# Mutations in a nanobody directed at an archaeal toxin

The target was the cytotoxic translational repressor of an archaeal toxin-antitoxin stability system.

Target sequence: MKMLPAKVISVDELDKDFRVLRRIGLENDFETFKQAVSVEPTRLSGIVRLQGIGEEFYPVYKARKFRCKALNRGGNSGIRVIYTYNPSINEVLIIEIYYKEDKENNDMQRAKKYAIKKN

Starting nanobody, numbered sequentially along the chain: QVQLQESGGGLVQAGGSLRLSCAASGSLSNVLTMGWYRQAPGKQRELVAAIGSAGDTSYANSVKGRFTISRDNAANTVYLQMNSLKPEDTAVYYCNVLKDEGGYGFDSYWGQGTQVTVSS

The two are predicted to dock like this:
Amino acid sequence: MKMLPAKVISVDELDKDFRVLRRIGLENDFETFKQAVSVEPTRLSGIVRLQGIGEEFYPVYKARKFRCKALNRGGNSGIRVIYTYNPSINEVLIIEIYYKEDKENNDMQRAKKYAIKKN
Amino acid sequence: QVQLQESGGGLVQAGGSLRLSCAASGSLSNVLTMGWYRQAPGKQRELVAAIGSAGDTSYANSVKGRFTISRDNAANTVYLQMNSLKPEDTAVYYCNVLKDEGGYGFDSYWGQGTQVTVSS
Repeated sequence: MKMLPAKVISVDELDKDFRVLRRIGLENDFETFKQAVSVEPTRLSGIVRLQGIGEEFYPVYKARKFRCKALNRGGNSGIRVIYTYNPSINEVLIIEIYYKEDKENNDMQRAKKYAIKKN
Repeated sequence: QVQLQESGGGLVQAGGSLRLSCAASGSLSNVLTMGWYRQAPGKQRELVAAIGSAGDTSYANSVKGRFTISRDNAANTVYLQMNSLKPEDTAVYYCNVLKDEGGYGFDSYWGQGTQVTVSS
């Protein structure tokens, strides 16, 4: 079966994340990341599965490989993207984007809020 | 770096055919997809067709059954055969390559575009 690349959407709180990150100027880099995750939503290189979400939910991933041209450190830029994938509708949901220099870990409460129950 | 050169665009009557080519050169290891996007005036750029590293293909609903993407791996060239063209297909068509650059992250490369104009 031929599949279209996944649709990529974002949670409302992502606007706040981008306001915090405005100084870095990563909007074009985020478009490239969205293209990559849409093609490889569960096999993207550089992702790890978040622990503590619960086995009744589809995995929530942390992508640790994000090229940010303004930071000029290649894929190990320190930018982290949290997302999950709904296979029922072939859709990636971007939950959070943050810079590890600004905070050590993702917002686990937000990750749990947006985790998607398996059918 | 990847360089992309599109060719094959032009003016064609409705119902006609065109074949677009995109020759890719430069560092072509770890390509995730190659494909075609298009942008009509006043519209956002949209995916037309893509081919993945395993040869799997995907198409926009508006072109299914009329367009065929293919790839010649030896020539690093991707093709878009466009049949049964409609005025609605009028747009600038862009070749795209998406790469996993390893430690450098993901990167997306675009050609300069080729105009396709379909007259009634």

All structures and binding outcomes described here were computed by a prediction model, and none was measured in an assay.

1. According to the model, N96L/L98N/F106V likely diminished binding greatly relative to the starting design, which remained the template. In the nanobody's CDR3, N96 had hydrogen bonded to target Q35, L98 had rested against Q35 and A36, and F106 had covered A36, L44 and K65. The mutant could not be placed reliably on the target. Losing a polar partner for Q35 and two nonpolar contacts was a plausible cause, although the three effects could not be separated.

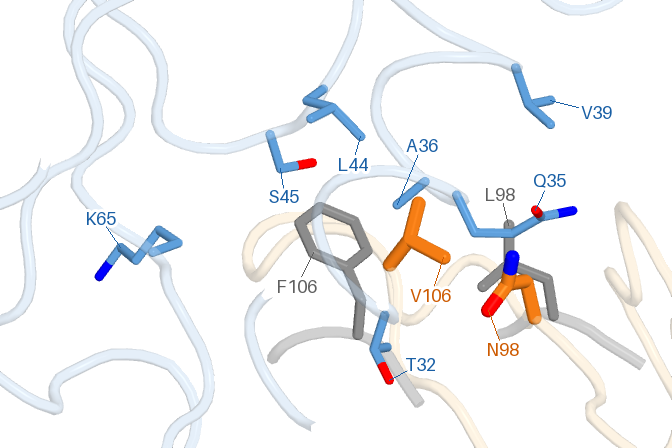
F106V and L98N near target Q35, A36, L44 and K65, with old side chains in gray, new ones in orange and target residues in blue. In every panel, a dashed line is a polar contact in that particular model; the text follows the consensus of the predictions, so the two can differ.

2. With L98N/Y104F/G105L, binding was predicted to be far poorer, and the template was kept. Again no dependable pose emerged. Nanobody Y104 had bonded to target G75 through its backbone, which phenylalanine could in principle also do, while G105 had only grazed K65, R67 and G75. Leucine may have crowded this part of CDR3, and the polar L98N, shared with mutant 1, was also suspect.

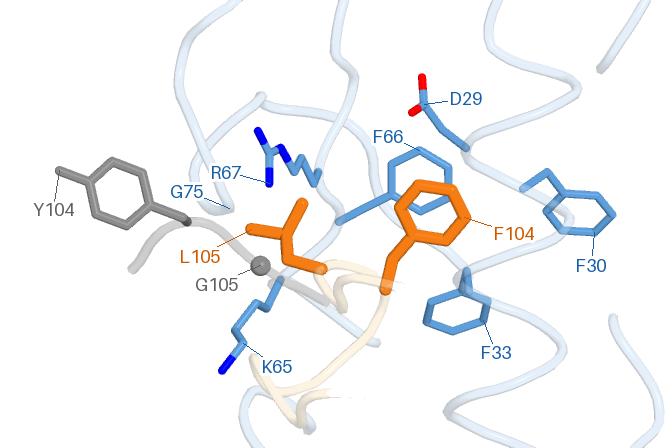
Y104F and G105L laid onto the template's pose, near target K65, F66, R67 and G75.

3. Taken on its own, G102F appeared neutral for predicted binding and was not adopted. The backbone of this CDR3 glycine had hydrogen bonded to target K65, whereas phenylalanine made no lasting contact. The bond therefore seemed dispensable, and the added ring apparently found no surface to cover.

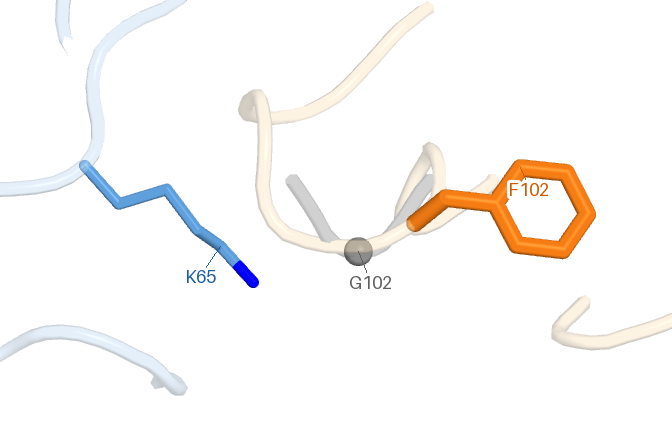
G102F with target K65.

4. The computed verdict on S108P was sharply reduced binding, so the template stood. The CDR3 serine had hydrogen bonded to target Q35, and the mutant had no well-defined position on the target. Proline lacks both a hydroxyl and a backbone NH and restricts the main chain, so it may have removed the bond and distorted the loop at once.

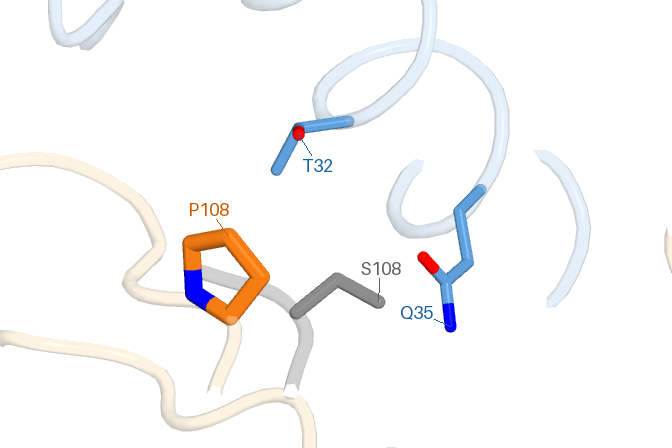
S108P with target T32 and Q35.

5. The model indicated that G52Y likely enhanced binding, and this mutant became the template. The CDR2 glycine had made no consistent contact, but tyrosine lay against target K2 and V39, and nanobody T57 gained a main-chain hydrogen bond with K2. An aromatic ring suits both valine and the aliphatic stem of lysine. It probably filled vacant space and steadied CDR2 beside the target's N-terminus.

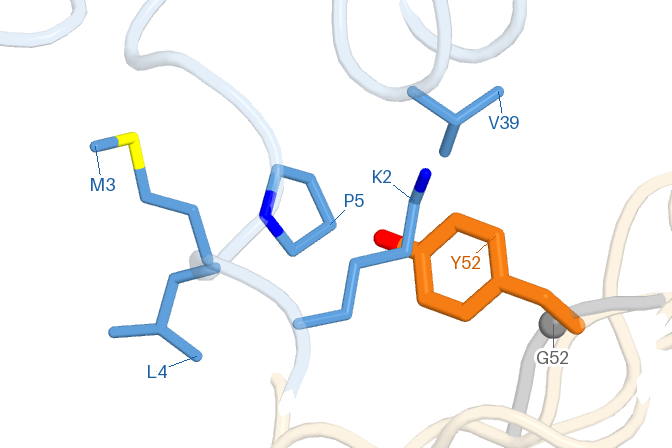
G52Y with target residues K2 to P5 and V39.

6. When L32Y/L98I/D107E was made, predicted binding was much poorer, and the G52Y template was retained. In CDR1, L32 had only brushed target V39, while tyrosine met A36, V39 and E40 and bonded to the A36 backbone. In CDR3, isoleucine kept Q35 but gave up leucine's contacts with A36 and V39, and glutamate preserved the salt bridge to R67. Framework Y37 gained a bond to Q35, but nanobody S58, D100 and F106 lost their contacts with target L4, S45 and K65, respectively. The bulky tyrosine or the branched isoleucine may have shifted the fit.

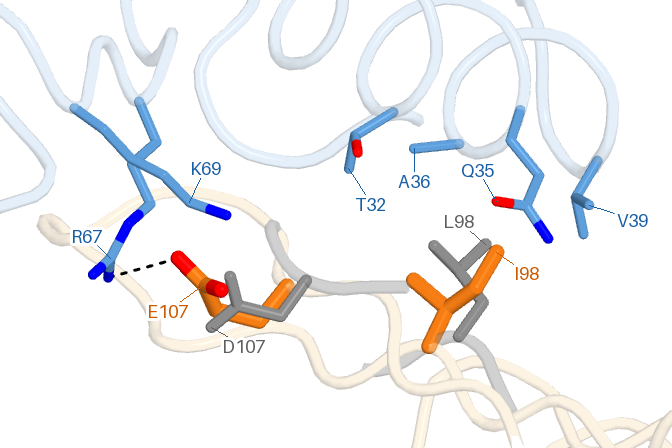
D107E and L98I with target Q35, A36, V39, R67 and K69.

7. By itself, G103P appeared to leave predicted binding about the same, and the template did not change. The main-chain hydrogen bond from this CDR3 position to target G75 survived, presumably through the carbonyl, since proline has no NH to donate. Nanobody S58 lost contact with target L4 at no evident cost. The loop thus seemed to tolerate a rigid residue here.

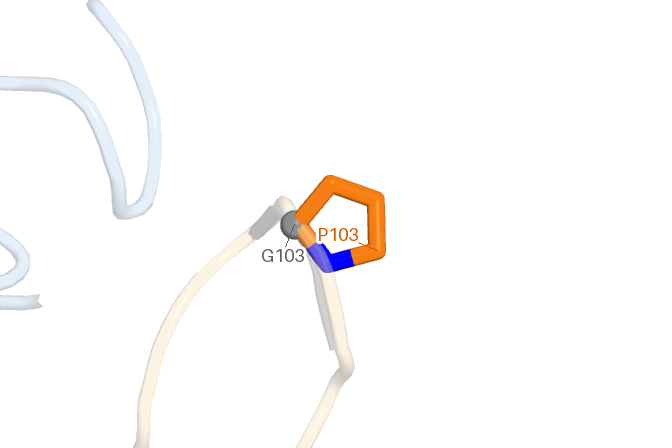
G103P, with no target residue close enough to be drawn.

8. For Y52F/S58T/S108Y, the verdict was a large reduction in predicted binding, and the mutant was set aside. It yielded no trustworthy pose. In the template, Y52 had contacted target K2 and V39, S58 had contacted K2 and L4, and S108 had bonded to Q35. The two CDR2 mutations were conservative, which made the large ring at 108 a natural suspect, though this mutant could not isolate it.

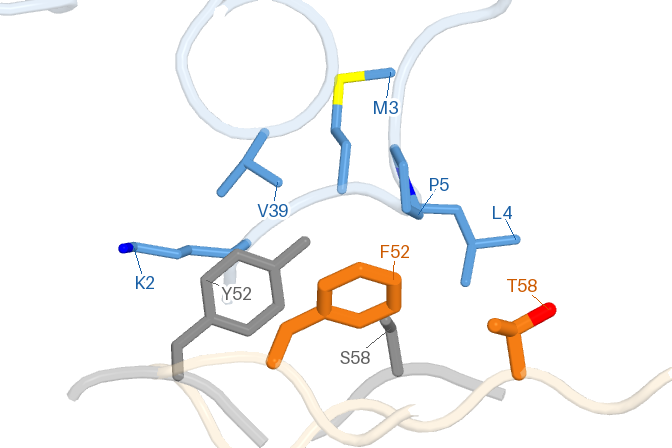
Y52F and S58T with target residues K2 to P5 and V39.

9. From what the model said, S58D likely diminished binding, and serine was kept. This CDR2 residue had lain against target K2 and L4. Aspartate touched L4 and P5 instead, and the main-chain bond between nanobody T57 and K2 disappeared. No salt bridge formed with the lysine, so the charge was probably left in unfavorable, nonpolar surroundings.

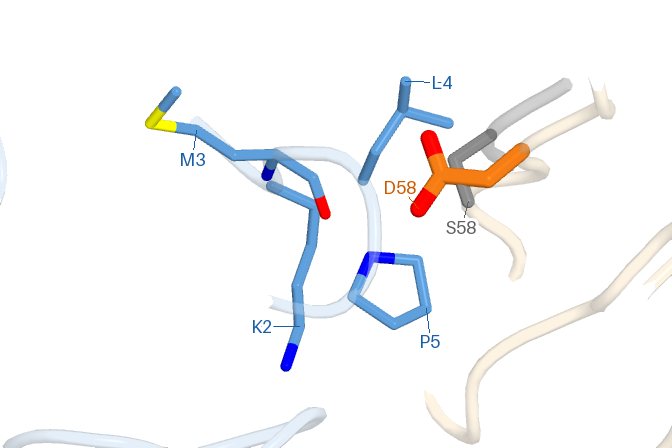
S58D with target K2, M3, L4 and P5.

10. Once N96D was introduced, binding was expected to be far poorer, and the template was unchanged. Aspartate hydrogen bonded to target Q35 as asparagine had, but nanobody T57 again lost its bond to K2. These contacts did not readily explain so large a drop. One possibility was the cost of burying a charge at the base of CDR3 against a neutral partner.

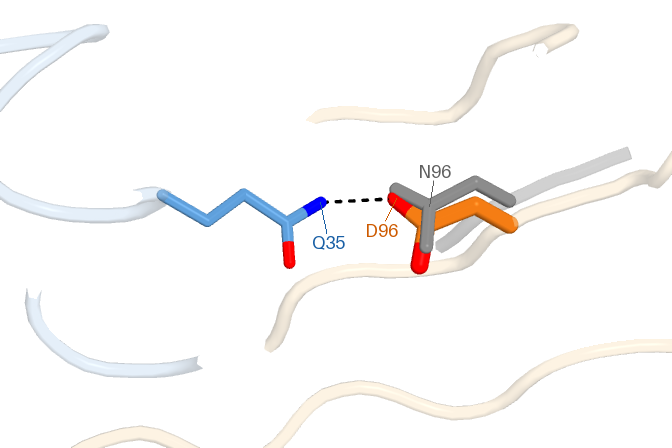
N96D with target Q35.

11. Taken as a whole, Y52R/Y59L/L98G appeared to disfavor binding strongly in the model and was discarded. No convincing complex was obtained. Nanobody Y52 had contacted target K2 and V39, Y59 had rested on M1, and L98 had spanned Q35, A36 and V39. Arginine may have been repelled by K2, and glycine would have left a gap over the target helix, but neither could be blamed individually.

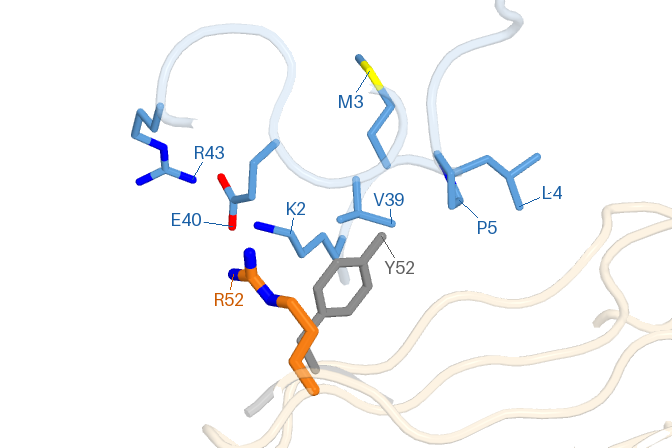
Y52R laid onto the template's pose, near target K2, V39, E40 and R43.

12. The verdict on G102E was essentially unchanged predicted binding, and glycine stayed in the template. The backbone bond to target K65 was lost, as was the bond from nanobody D100 to S45, and glutamate formed no stable pair with the lysine. Together with G102F, this suggested that side chains at 102 contributed little, whether aromatic or acidic.

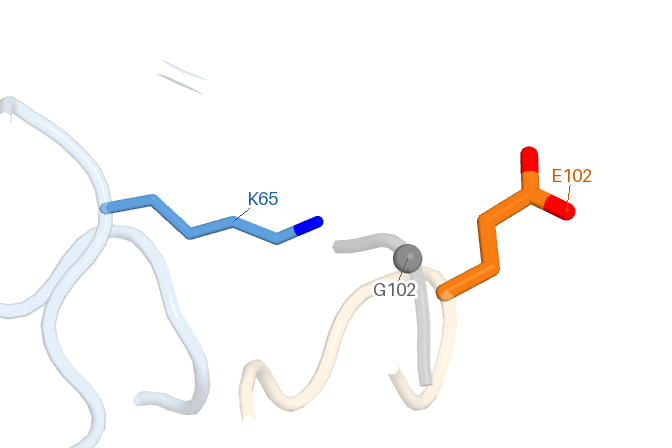
G102E with target K65.

13. In the model, S53G/G103P/D107E likely enhanced binding, and all three mutations entered the template. Position 53 in CDR2 made no persistent contact before or after, and P103 kept the main-chain bond to target G75. Whereas D107 had paired only with R67 in the preceding template, the longer glutamate bridged both R67 and K69. Nanobody L32 gained contact with target A36 and F106 with S45, while D100 lost its bond to S45. Since G103P alone had been neutral, the reach of E107 was an attractive explanation, but S53G or a joint effect could not be excluded.

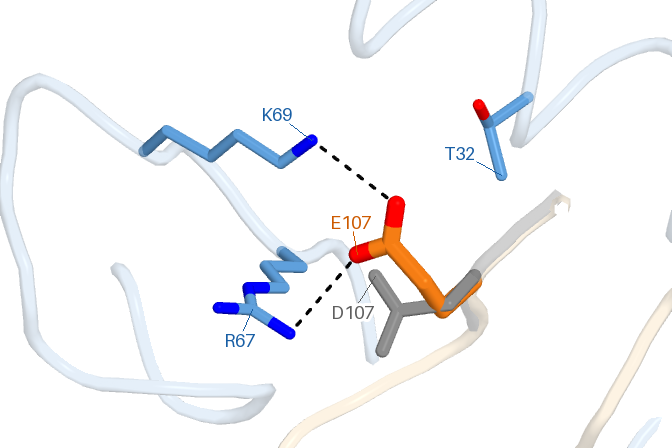
D107E with target T32, R67 and K69.

14. With S108Y, binding was likely to be far poorer by the model's account, and the mutation was rejected. Tyrosine leaned against target Q35 without reproducing serine's hydrogen bond. Elsewhere, nanobody T33 lost target V39, framework L47 lost P5, and Y52 lost a bond to the M3 backbone. Such scattered losses suggested that the ring displaced the nanobody, and this mutation could have sufficed to impair mutant 8.

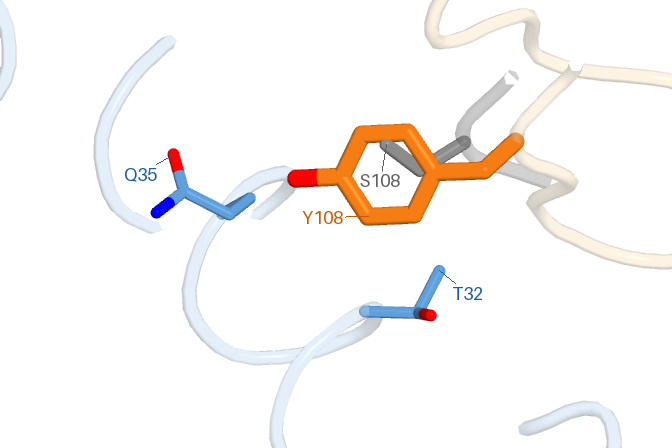
S108Y with target T32 and Q35.

15. Considered alone, T33M appeared to favor predicted binding and was carried into the template. Both threonine and methionine at this CDR1 position contacted target V39, while nanobody Y52 lost its contact with P5 and its bond to the M3 backbone. The contacts thus offered no clear reason for the gain. The longer, flexible, nonpolar side chain may simply have fitted the valine more closely.

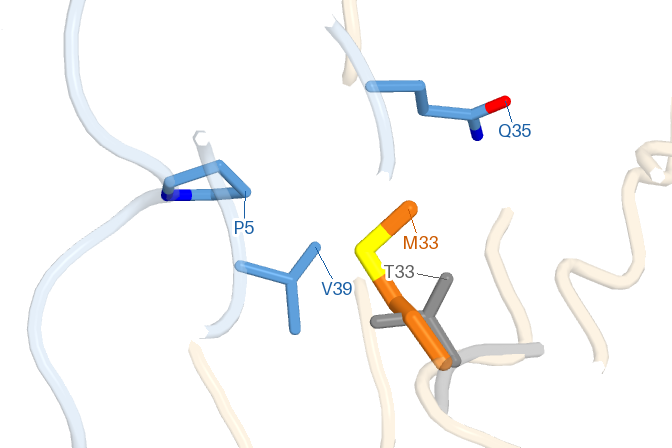
T33M with target P5, Q35 and V39.

16. The predicted verdict on S108H was greatly reduced binding, leaving the T33M template in place. Histidine retained the hydrogen bond to target Q35, added one to T32 and lay against both residues, so missing contacts did not account for the result. Proline, tyrosine and histidine had now all fared badly at 108, suggesting that the site needed serine's small size and conformational freedom as well as its polarity.

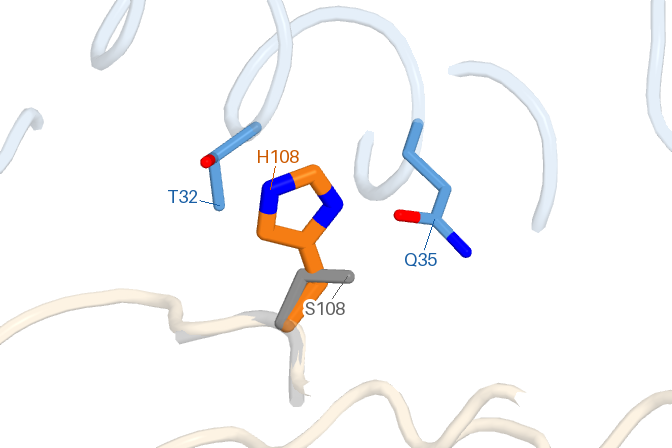
S108H with target T32 and Q35.

17. The model suggested that L32Y/T57V/G105N diminished binding severely, and the template was retained. Tyrosine exchanged leucine's contact with target A36 for contact with V39 and a hydrogen bond to E40. Valine kept the main-chain bond to K2, and asparagine only skimmed R67. Although nanobody S108 gained target T32, Y52 lost V39, L98 lost A36, and D100 lost its salt bridge to K65. As in mutant 6, a tyrosine at 32 may have pushed its neighbors off the helix, but it was never tested alone.

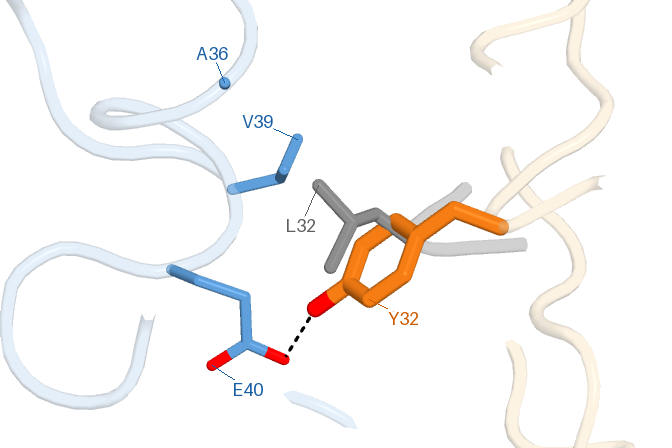
L32Y with target A36, V39 and E40.

18. When F106M was made, predicted binding was poorer, and phenylalanine was kept. The CDR3 ring had spanned target A36, L44, S45 and K65, whereas methionine reached only A36. Hydrophobicity alone therefore seemed insufficient, and this patch probably called for a broad, flat side chain.

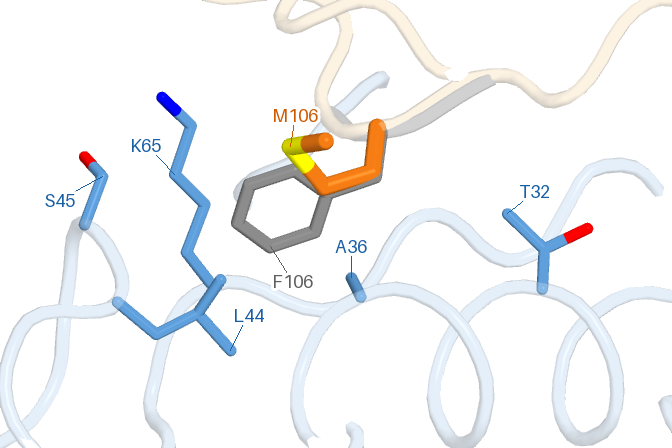
F106M with target A36, L44, S45 and K65.

The best design overall was mutant 15, which carried T33M/G52Y/S53G/G103P/D107E. It had a confidently modelled interface and was predicted to bind far better than the starting nanobody.

Final sequence: QVQLQESGGGLVQAGGSLRLSCAASGSLSNVLMMGWYRQAPGKQRELVAAIYGAGDTSYANSVKGRFTISRDNAANTVYLQMNSLKPEDTAVYYCNVLKDEGPYGFESYWGQGTQVTVSS

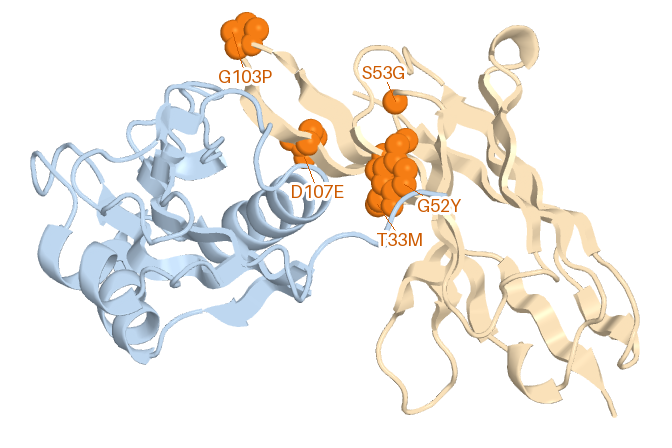
The whole final complex, with the target in pale blue, the nanobody in pale orange and side chains that differ from the start as orange spheres.

The predictions favored a binder that covered the target helix at A36 and V39 with well-fitted nonpolar side chains: L32, M33, L98 and, extending to target L44, S45 and K65, the aromatic F106. Target Q35 was best served by neutral polar partners, namely nanobody N96, S108 and Y37. At the target's N-terminus, the model favored the Y52 ring between K2 and V39 and an uncharged S58 beside L4, accompanied by the T57 main-chain bond to K2 and the contacts of Y59 with M1 and L47 with P5. Acidic residues were best placed opposite the target's basic patch, with D100 at K65 and E107 at R67 and K69, although E107 was only tested in combination. Nanobody position 102 tolerated very different side chains, and 103 accepted proline while keeping its bond to target G75.

The predictions argued against aspartate at nanobody positions 58 and 96, proline or a bulky ring at 108, and methionine in place of F106. Replacing L32, L98 or G105 also accompanied large predicted losses, though always alongside other mutations. Additional contacts at a mutated position did not ensure a gain, and the favored designs were those that extended the interface while keeping most of the existing fit.